The binder covers a mostly helical patch near the N-terminus of an ester cyclase from Chloroflexota, where hydrophobic side chains lie among charged ones. All structures and binding effects here are computed from models, not measured.

Target sequence: MSNQQYKTIVRRVNEEAFSADGDLSVIDEFVAADLVDHTAPPHLQHGNASLKELALIWRRAFPDLKVTVHDIVAEDDLVVIAWSGGGTHLGELMGIPPTGKSGWMSGITFNRMQDGRIVERWGNNDQVGLFIQLGLMPAPAAG

Starting nanobody, numbered sequentially along its chain: DVQLQASGGGSVQAGGSLRLSCVASQNISSSNIMGWYRQVPGSQRERVALILEDLILYAGSVEGRFTISRDNAKNSIYLQMNNLKPEDSAVYYCRAGLGESYWGQGTQVTVSS

Structure prediction before any mutation:
Amino acid sequence: MSNQQYKTIVRRVNEEAFSADGDLSVIDEFVAADLVDHTAPPHLQHGNASLKELALIWRRAFPDLKVTVHDIVAEDDLVVIAWSGGGTHLGELMGIPPTGKSGWMSGITFNRMQDGRIVERWGNNDQVGLFIQLGLMPAPAAG
Amino acid sequence: DVQLQASGGGSVQAGGSLRLSCVASQNISSSNIMGWYRQVPGSQRERVALILEDLILYAGSVEGRFTISRDNAKNSIYLQMNNLKPEDSAVYYCRAGLGESYWGQGTQVTVSS
């Protein structure tokens, strides 16, 4: 498969799964059943079913959730995206009651490809920045 | 609800051809994942062909013999199956990603040796 095809797959998976009006079937088609997702909470790190559950958790917490891939590079079997996502916190997020506030975060996610499917994910995102925006964490003290 | 209606199955001799059609009850676009799957009794469904924008994927066992196509004006996808073999005998299902995943009712393909 070409690097452009890999980029299309990874962009569509991330934008569709983590946008409230997106098509979750991208996970069934393009994410391996034995996925390892190092970015997820420990109980959701294995399998494409876990990625689908993670997507549903974020969608339920943010009914207007939108994720956009801004930059994407590919080399060999590796695709790396720079993305941002956010919305309004109107539902429960992993036991946290809705705050009613809006927020966003950015992230960088590495995706390993095999046979047209994502088999491994890792990276980082600015979840602390999001939680500060939602009033769930204090901003770092000035000076 | 979205409904998918698959048709075009039947019985043919090995080496023959069939054309499957799948019509969606809702408008489709090139950005929607569409595909064909097949299942024999006692086995899991396997992906035969998938189309998304200009991305087209085929199972290795059908590559070069099957062609998926899409006609958005008719809300339809097609599977042209050439040089059919007995091992292609299965119930064929179409699938569409329209916010959620929807499946058609299968259409039987039977290839005699």

Initially, the binder's I33, L50, L52 and L55 gather around target F30. Binder Y37, R47 and R95 engage target E29, while binder S31 and E53 hold target R12. Each variant is built on the best design so far, called the working design.

## G99D in CDR3

Which direction does predicted affinity move with G99D? Nowhere; it stays about level.

Like glycine, the aspartate only grazes the target loop around D23. Binder R95 trades its salt bridge with target D28 for one with D23 and a hydrogen bond to S25, while binder I33 loses contact with E29 and F30. These changes may cancel, and G99 stays.

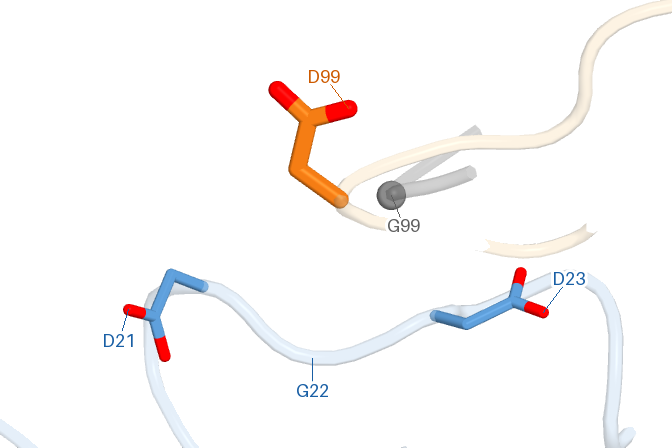
G99D beside target D21, G22 and D23, with the old side chain gray, the new one orange and target residues blue. In every panel, a dashed line is a polar contact in that particular model; the text goes by what most predictions agree on, which may be fewer bonds.

## G97S in CDR3

If we introduce G97S, does predicted binding go down? No, it holds roughly steady.

Glycine barely reaches target D23 and S25, whereas serine hydrogen-bonds to D23. However, binder I33 comes away from target V26, E29 and F30, perhaps offsetting the new bond. The mutation is not kept.

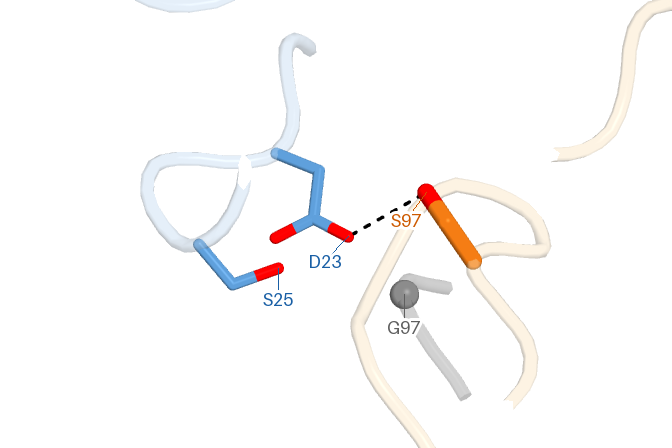
G97S with target D23 and S25.

## S31V in CDR1

With S31V, would you expect a stronger or weaker binder? Weaker, by prediction.

Serine hydrogen-bonds to target R12 through its backbone, which valine could also do in principle. Yet the variant has no reliable pose, so contacts cannot explain the loss. S31 stays.

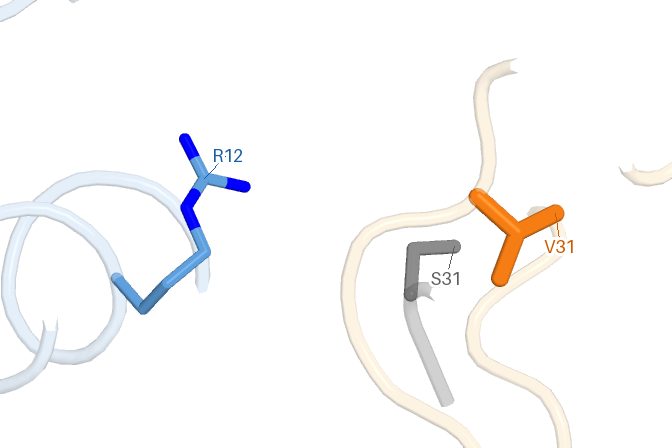
S31V with target R12.

## L50F in CDR2

Is it true that L50F leaves predicted binding unaffected? No, it drops sharply.

Leucine rests against target E29 and F30. With phenylalanine, the model cannot place the binder confidently, possibly because the rigid ring is too bulky here. The mutation is discarded.

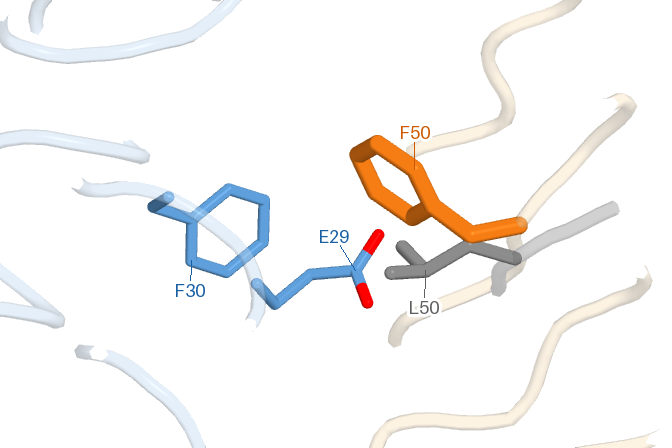
L50F with target E29 and F30.

## L50V in CDR2

How does the L50V variant bind compared with the working design? It is predicted to bind much more tightly.

Valine keeps leucine's contact with target E29 but not with F30. In CDR3, binder R95 loses its salt bridge to target D28, but S101 now hydrogen-bonds to D28, and the G99 backbone bonds to target D23 and L24. The smaller side chain may let the binder settle more favorably. This becomes the working design.

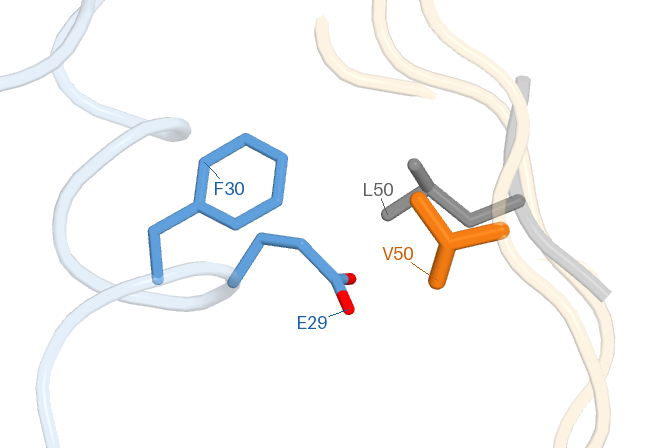
L50V with target E29 and F30.

## S101T in CDR3

What is the net effect of S101T? A gain in predicted binding.

Threonine preserves serine's hydrogen bond to target D28 and also packs against that residue. Its extra methyl group plausibly improves the fit without sacrificing the hydroxyl. S101T joins L50V in the working design.

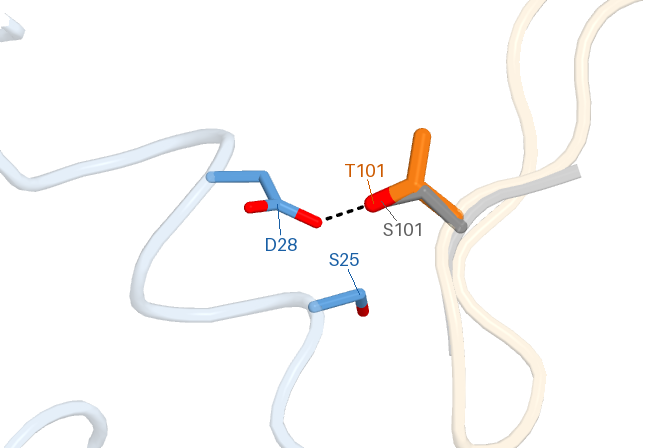
S101T with target S25 and D28.

## L57A in CDR2 and R95I in CDR3

Which way does predicted affinity move with L57A and R95I together? Steeply downward.

Binder L57 lies against target M1. Binder R95 packs along target D28 and E29, hydrogen-bonds to the D28 backbone and forms a salt bridge with E29. The mutations remove nonpolar surface and a positive charge, and no credible pose emerges. This variant cannot apportion the blame, and neither mutation is kept.

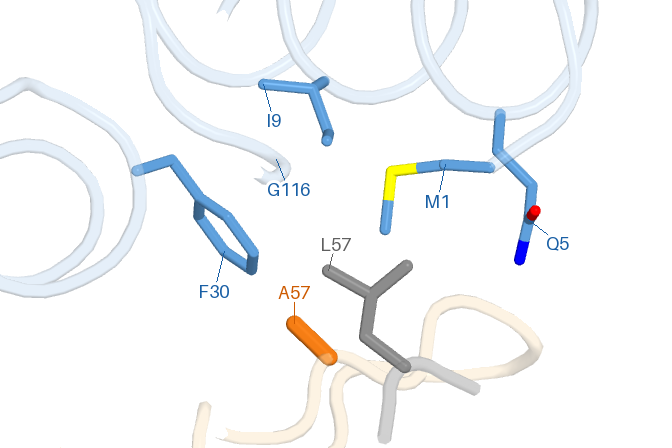
L57A with target M1, Q5, I9, F30 and G116.

## T101G in CDR3

If we introduce T101G, does predicted binding go down? Yes, a long way.

Glycine gives up threonine's hydrogen bond and packing with target D28, and merely brushes D23 and S25. Binder R95 regains its salt bridge to D28, but other contacts disappear: binder R47 with the target D115 backbone, binder L55 with target T8, and the binder I56 backbone with target Q5. Threonine seems to help seat the wider interface, and it stays.

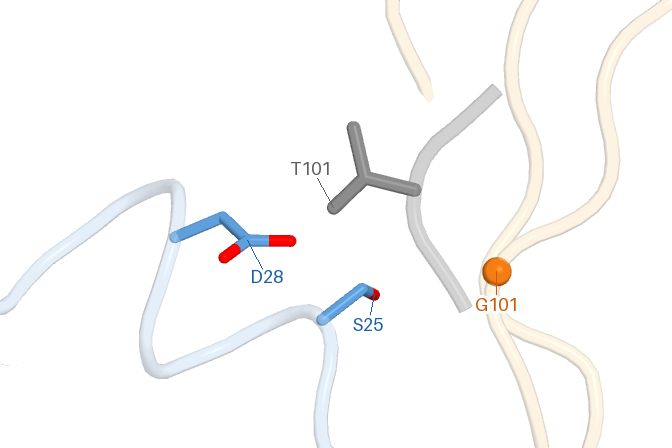
T101G with target S25 and D28.

## G97F in CDR3

Would G97F make a stronger or weaker binder? A far weaker one, the model predicts.

Glycine sits at the edge of contact with target D23 and S25, and phenylalanine yields no trustworthy pose. A large nonpolar ring probably fits poorly beside these small polar residues. G97 is retained.

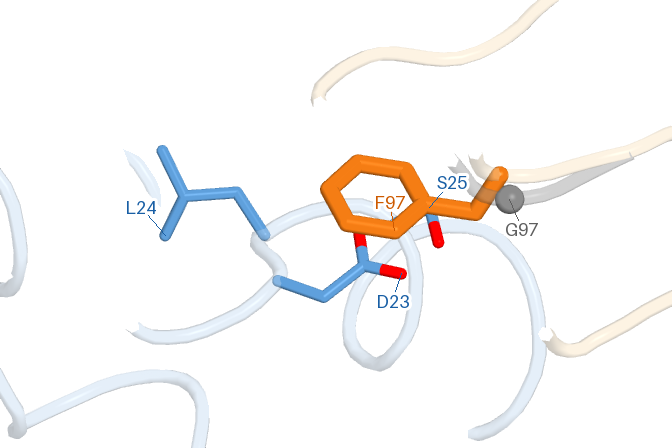
G97F laid onto the earlier design's pose, with target D23, L24 and S25.

## G97R in CDR3

Is it true that G97R leaves predicted binding unchanged? No, it falls greatly.

Arginine could in principle pair with target D23, which glycine hardly touches, but the model finds no convincing arrangement. Together with phenylalanine, this suggests that space matters more here than charge. The mutation is dropped.

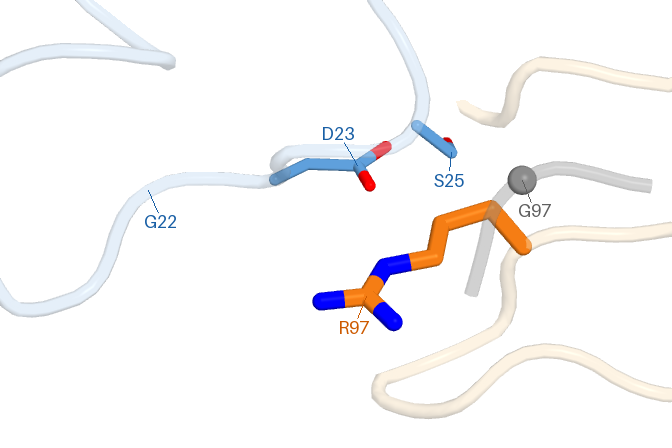
G97R with target G22, D23 and S25.

## T101R in CDR3

How does the T101R variant compare with the working design? It is expected to bind much more weakly.

Threonine's short reach suits its hydrogen bond to target D28. Arginine offers an opposite charge to that aspartate, yet leaves the pose uncertain, perhaps because it is too long. T101 stays.

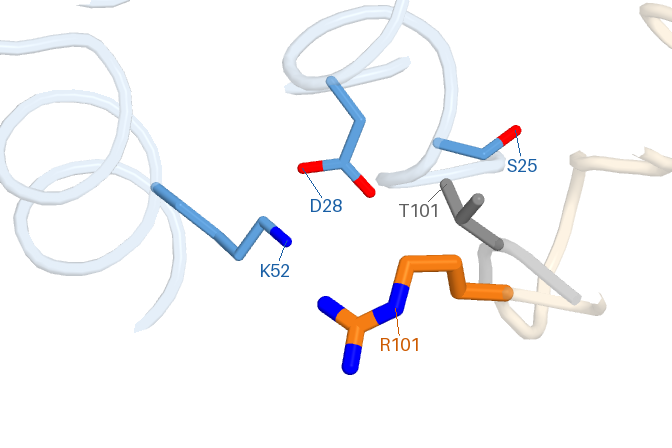
T101R laid onto the earlier design's pose, with target S25, D28 and K52.

## R95N in CDR3

What is the net effect of R95N? A large loss in predicted binding.

Arginine spans target D28 and E29, while the shorter, neutral asparagine cannot form its salt bridge and gives no dependable pose. Losing arginine is thus costly on its own, which could also explain the L57A/R95I result, although L57A remains untested alone. R95 is retained.

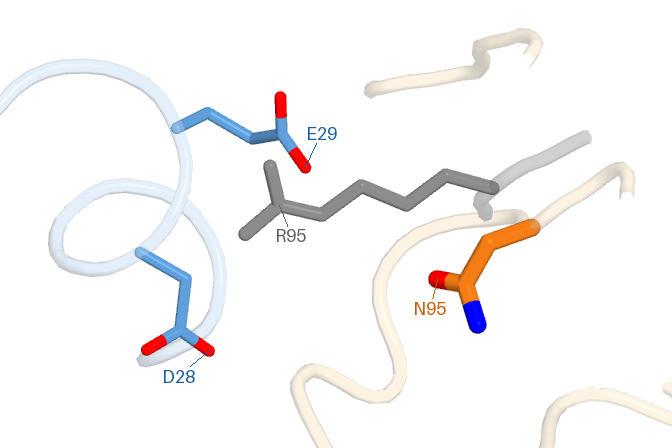
R95N with target D28 and E29.

## S31H and I33N in CDR1

Which direction does predicted affinity move with S31H and I33N together? Upward.

Histidine keeps serine's backbone hydrogen bond to target R12. Isoleucine packed against target V26, E29 and F30; asparagine retains the F30 contact and adds a hydrogen bond to S25. Binder T101 stops packing on target D28 but still hydrogen-bonds to it. The S25 bond may help, though neither mutation can be credited separately. Both enter the working design.

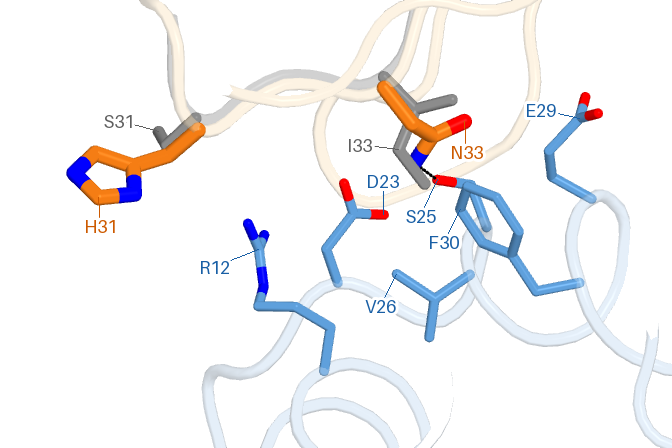
S31H and I33N with target R12, D23, S25, V26, E29 and F30.

## V50L in CDR2

If we restore leucine with V50L, does predicted binding go down? Yes, it drops.

In the current working design, valine touches both target E29 and F30, and so does leucine. The contacts do not explain the difference, but it agrees with the earlier preference for a smaller side chain. V50 stays.

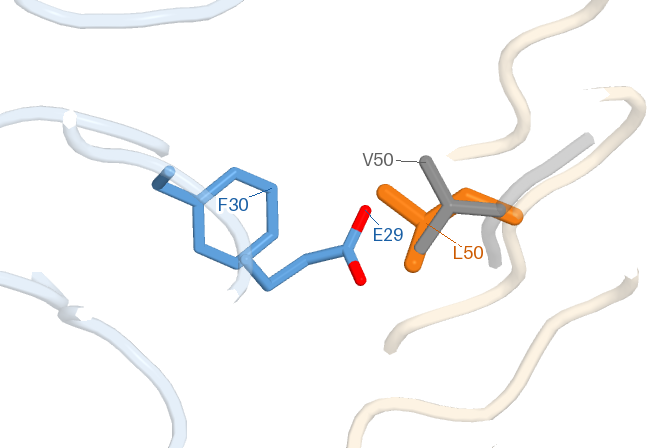
V50L with target E29 and F30.

## G97T in CDR3

Would you call the G97T variant a stronger or weaker binder? Much weaker, as modelled.

Replacing the glycine beside target D23 and S25 with threonine leaves no well-defined pose. Serine was tolerated, albeit in the starting design, so even one more methyl group may crowd this spot. The mutation is not kept.

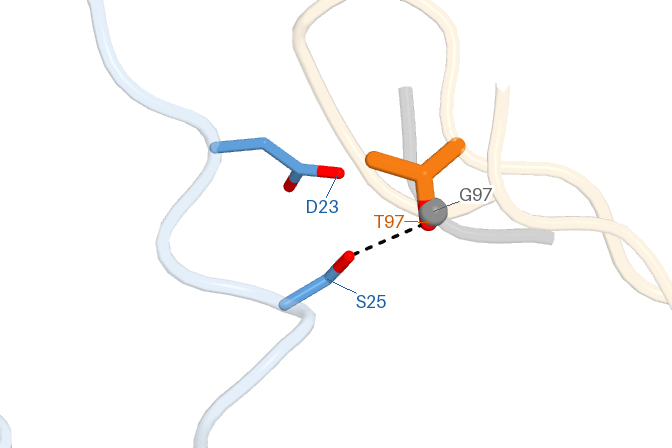
G97T with target D23 and S25.

## V50I in CDR2

Is it true that V50I leaves predicted binding unaffected? No, it declines.

Isoleucine packs on target E29 and F30, as valine does. It shares valine's branching near the backbone but is a carbon larger, so size is the likelier cause. Valine is retained.

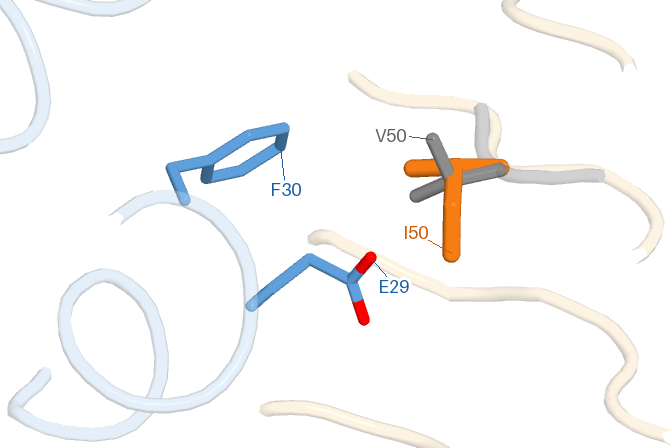
V50I with target E29 and F30.

## What the target wants

The best design carries S31H, I33N, L50V and S101T. It has a confidently modelled interface and is predicted to bind far better than the starting nanobody.

Final sequence: DVQLQASGGGSVQAGGSLRLSCVASQNISSHNNMGWYRQVPGSQRERVAVILEDLILYAGSVEGRFTISRDNAKNSIYLQMNNLKPEDSAVYYCRAGLGETYWGQGTQVTVSS

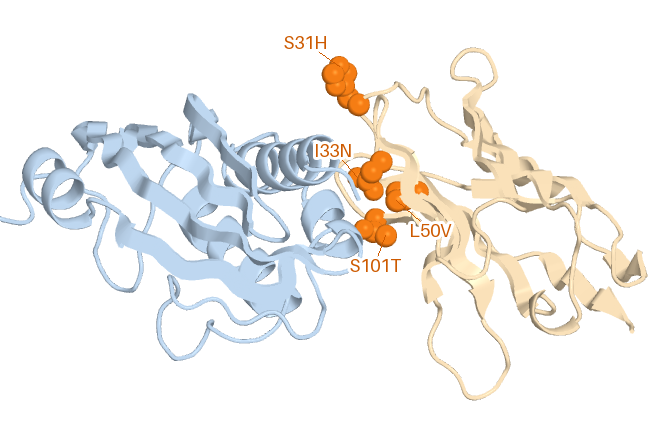
The final complex, with the target pale blue, the binder pale orange and side chains that differ from the start as orange spheres.

Around target E29 and D28, the predictions favor a long, positive arginine at binder position 95 and a short hydroxyl side chain, preferably threonine, at 101. Beside target E29 and F30, they favor compact, nonpolar valine at 50. In CDR1, they favor H31 and N33 as a pair, bonding to target R12 and S25. Glycine suffices at 97 and 99, near target D23.

Other binder contacts appear in the model but were never tested individually: Y37 and R47 with target E29, E53 with target R12, and leucines 52, 55 and 57 along the stretch formed by target F30, I9 and M1.

The predictions argue against side chains larger than valine at 50 or serine at 97, against valine at 31, against glycine or arginine at 101, and against giving up R95. Although the patch is acidic, neither added arginine improves predicted binding, which suggests that charge helps only where the side chain also fits.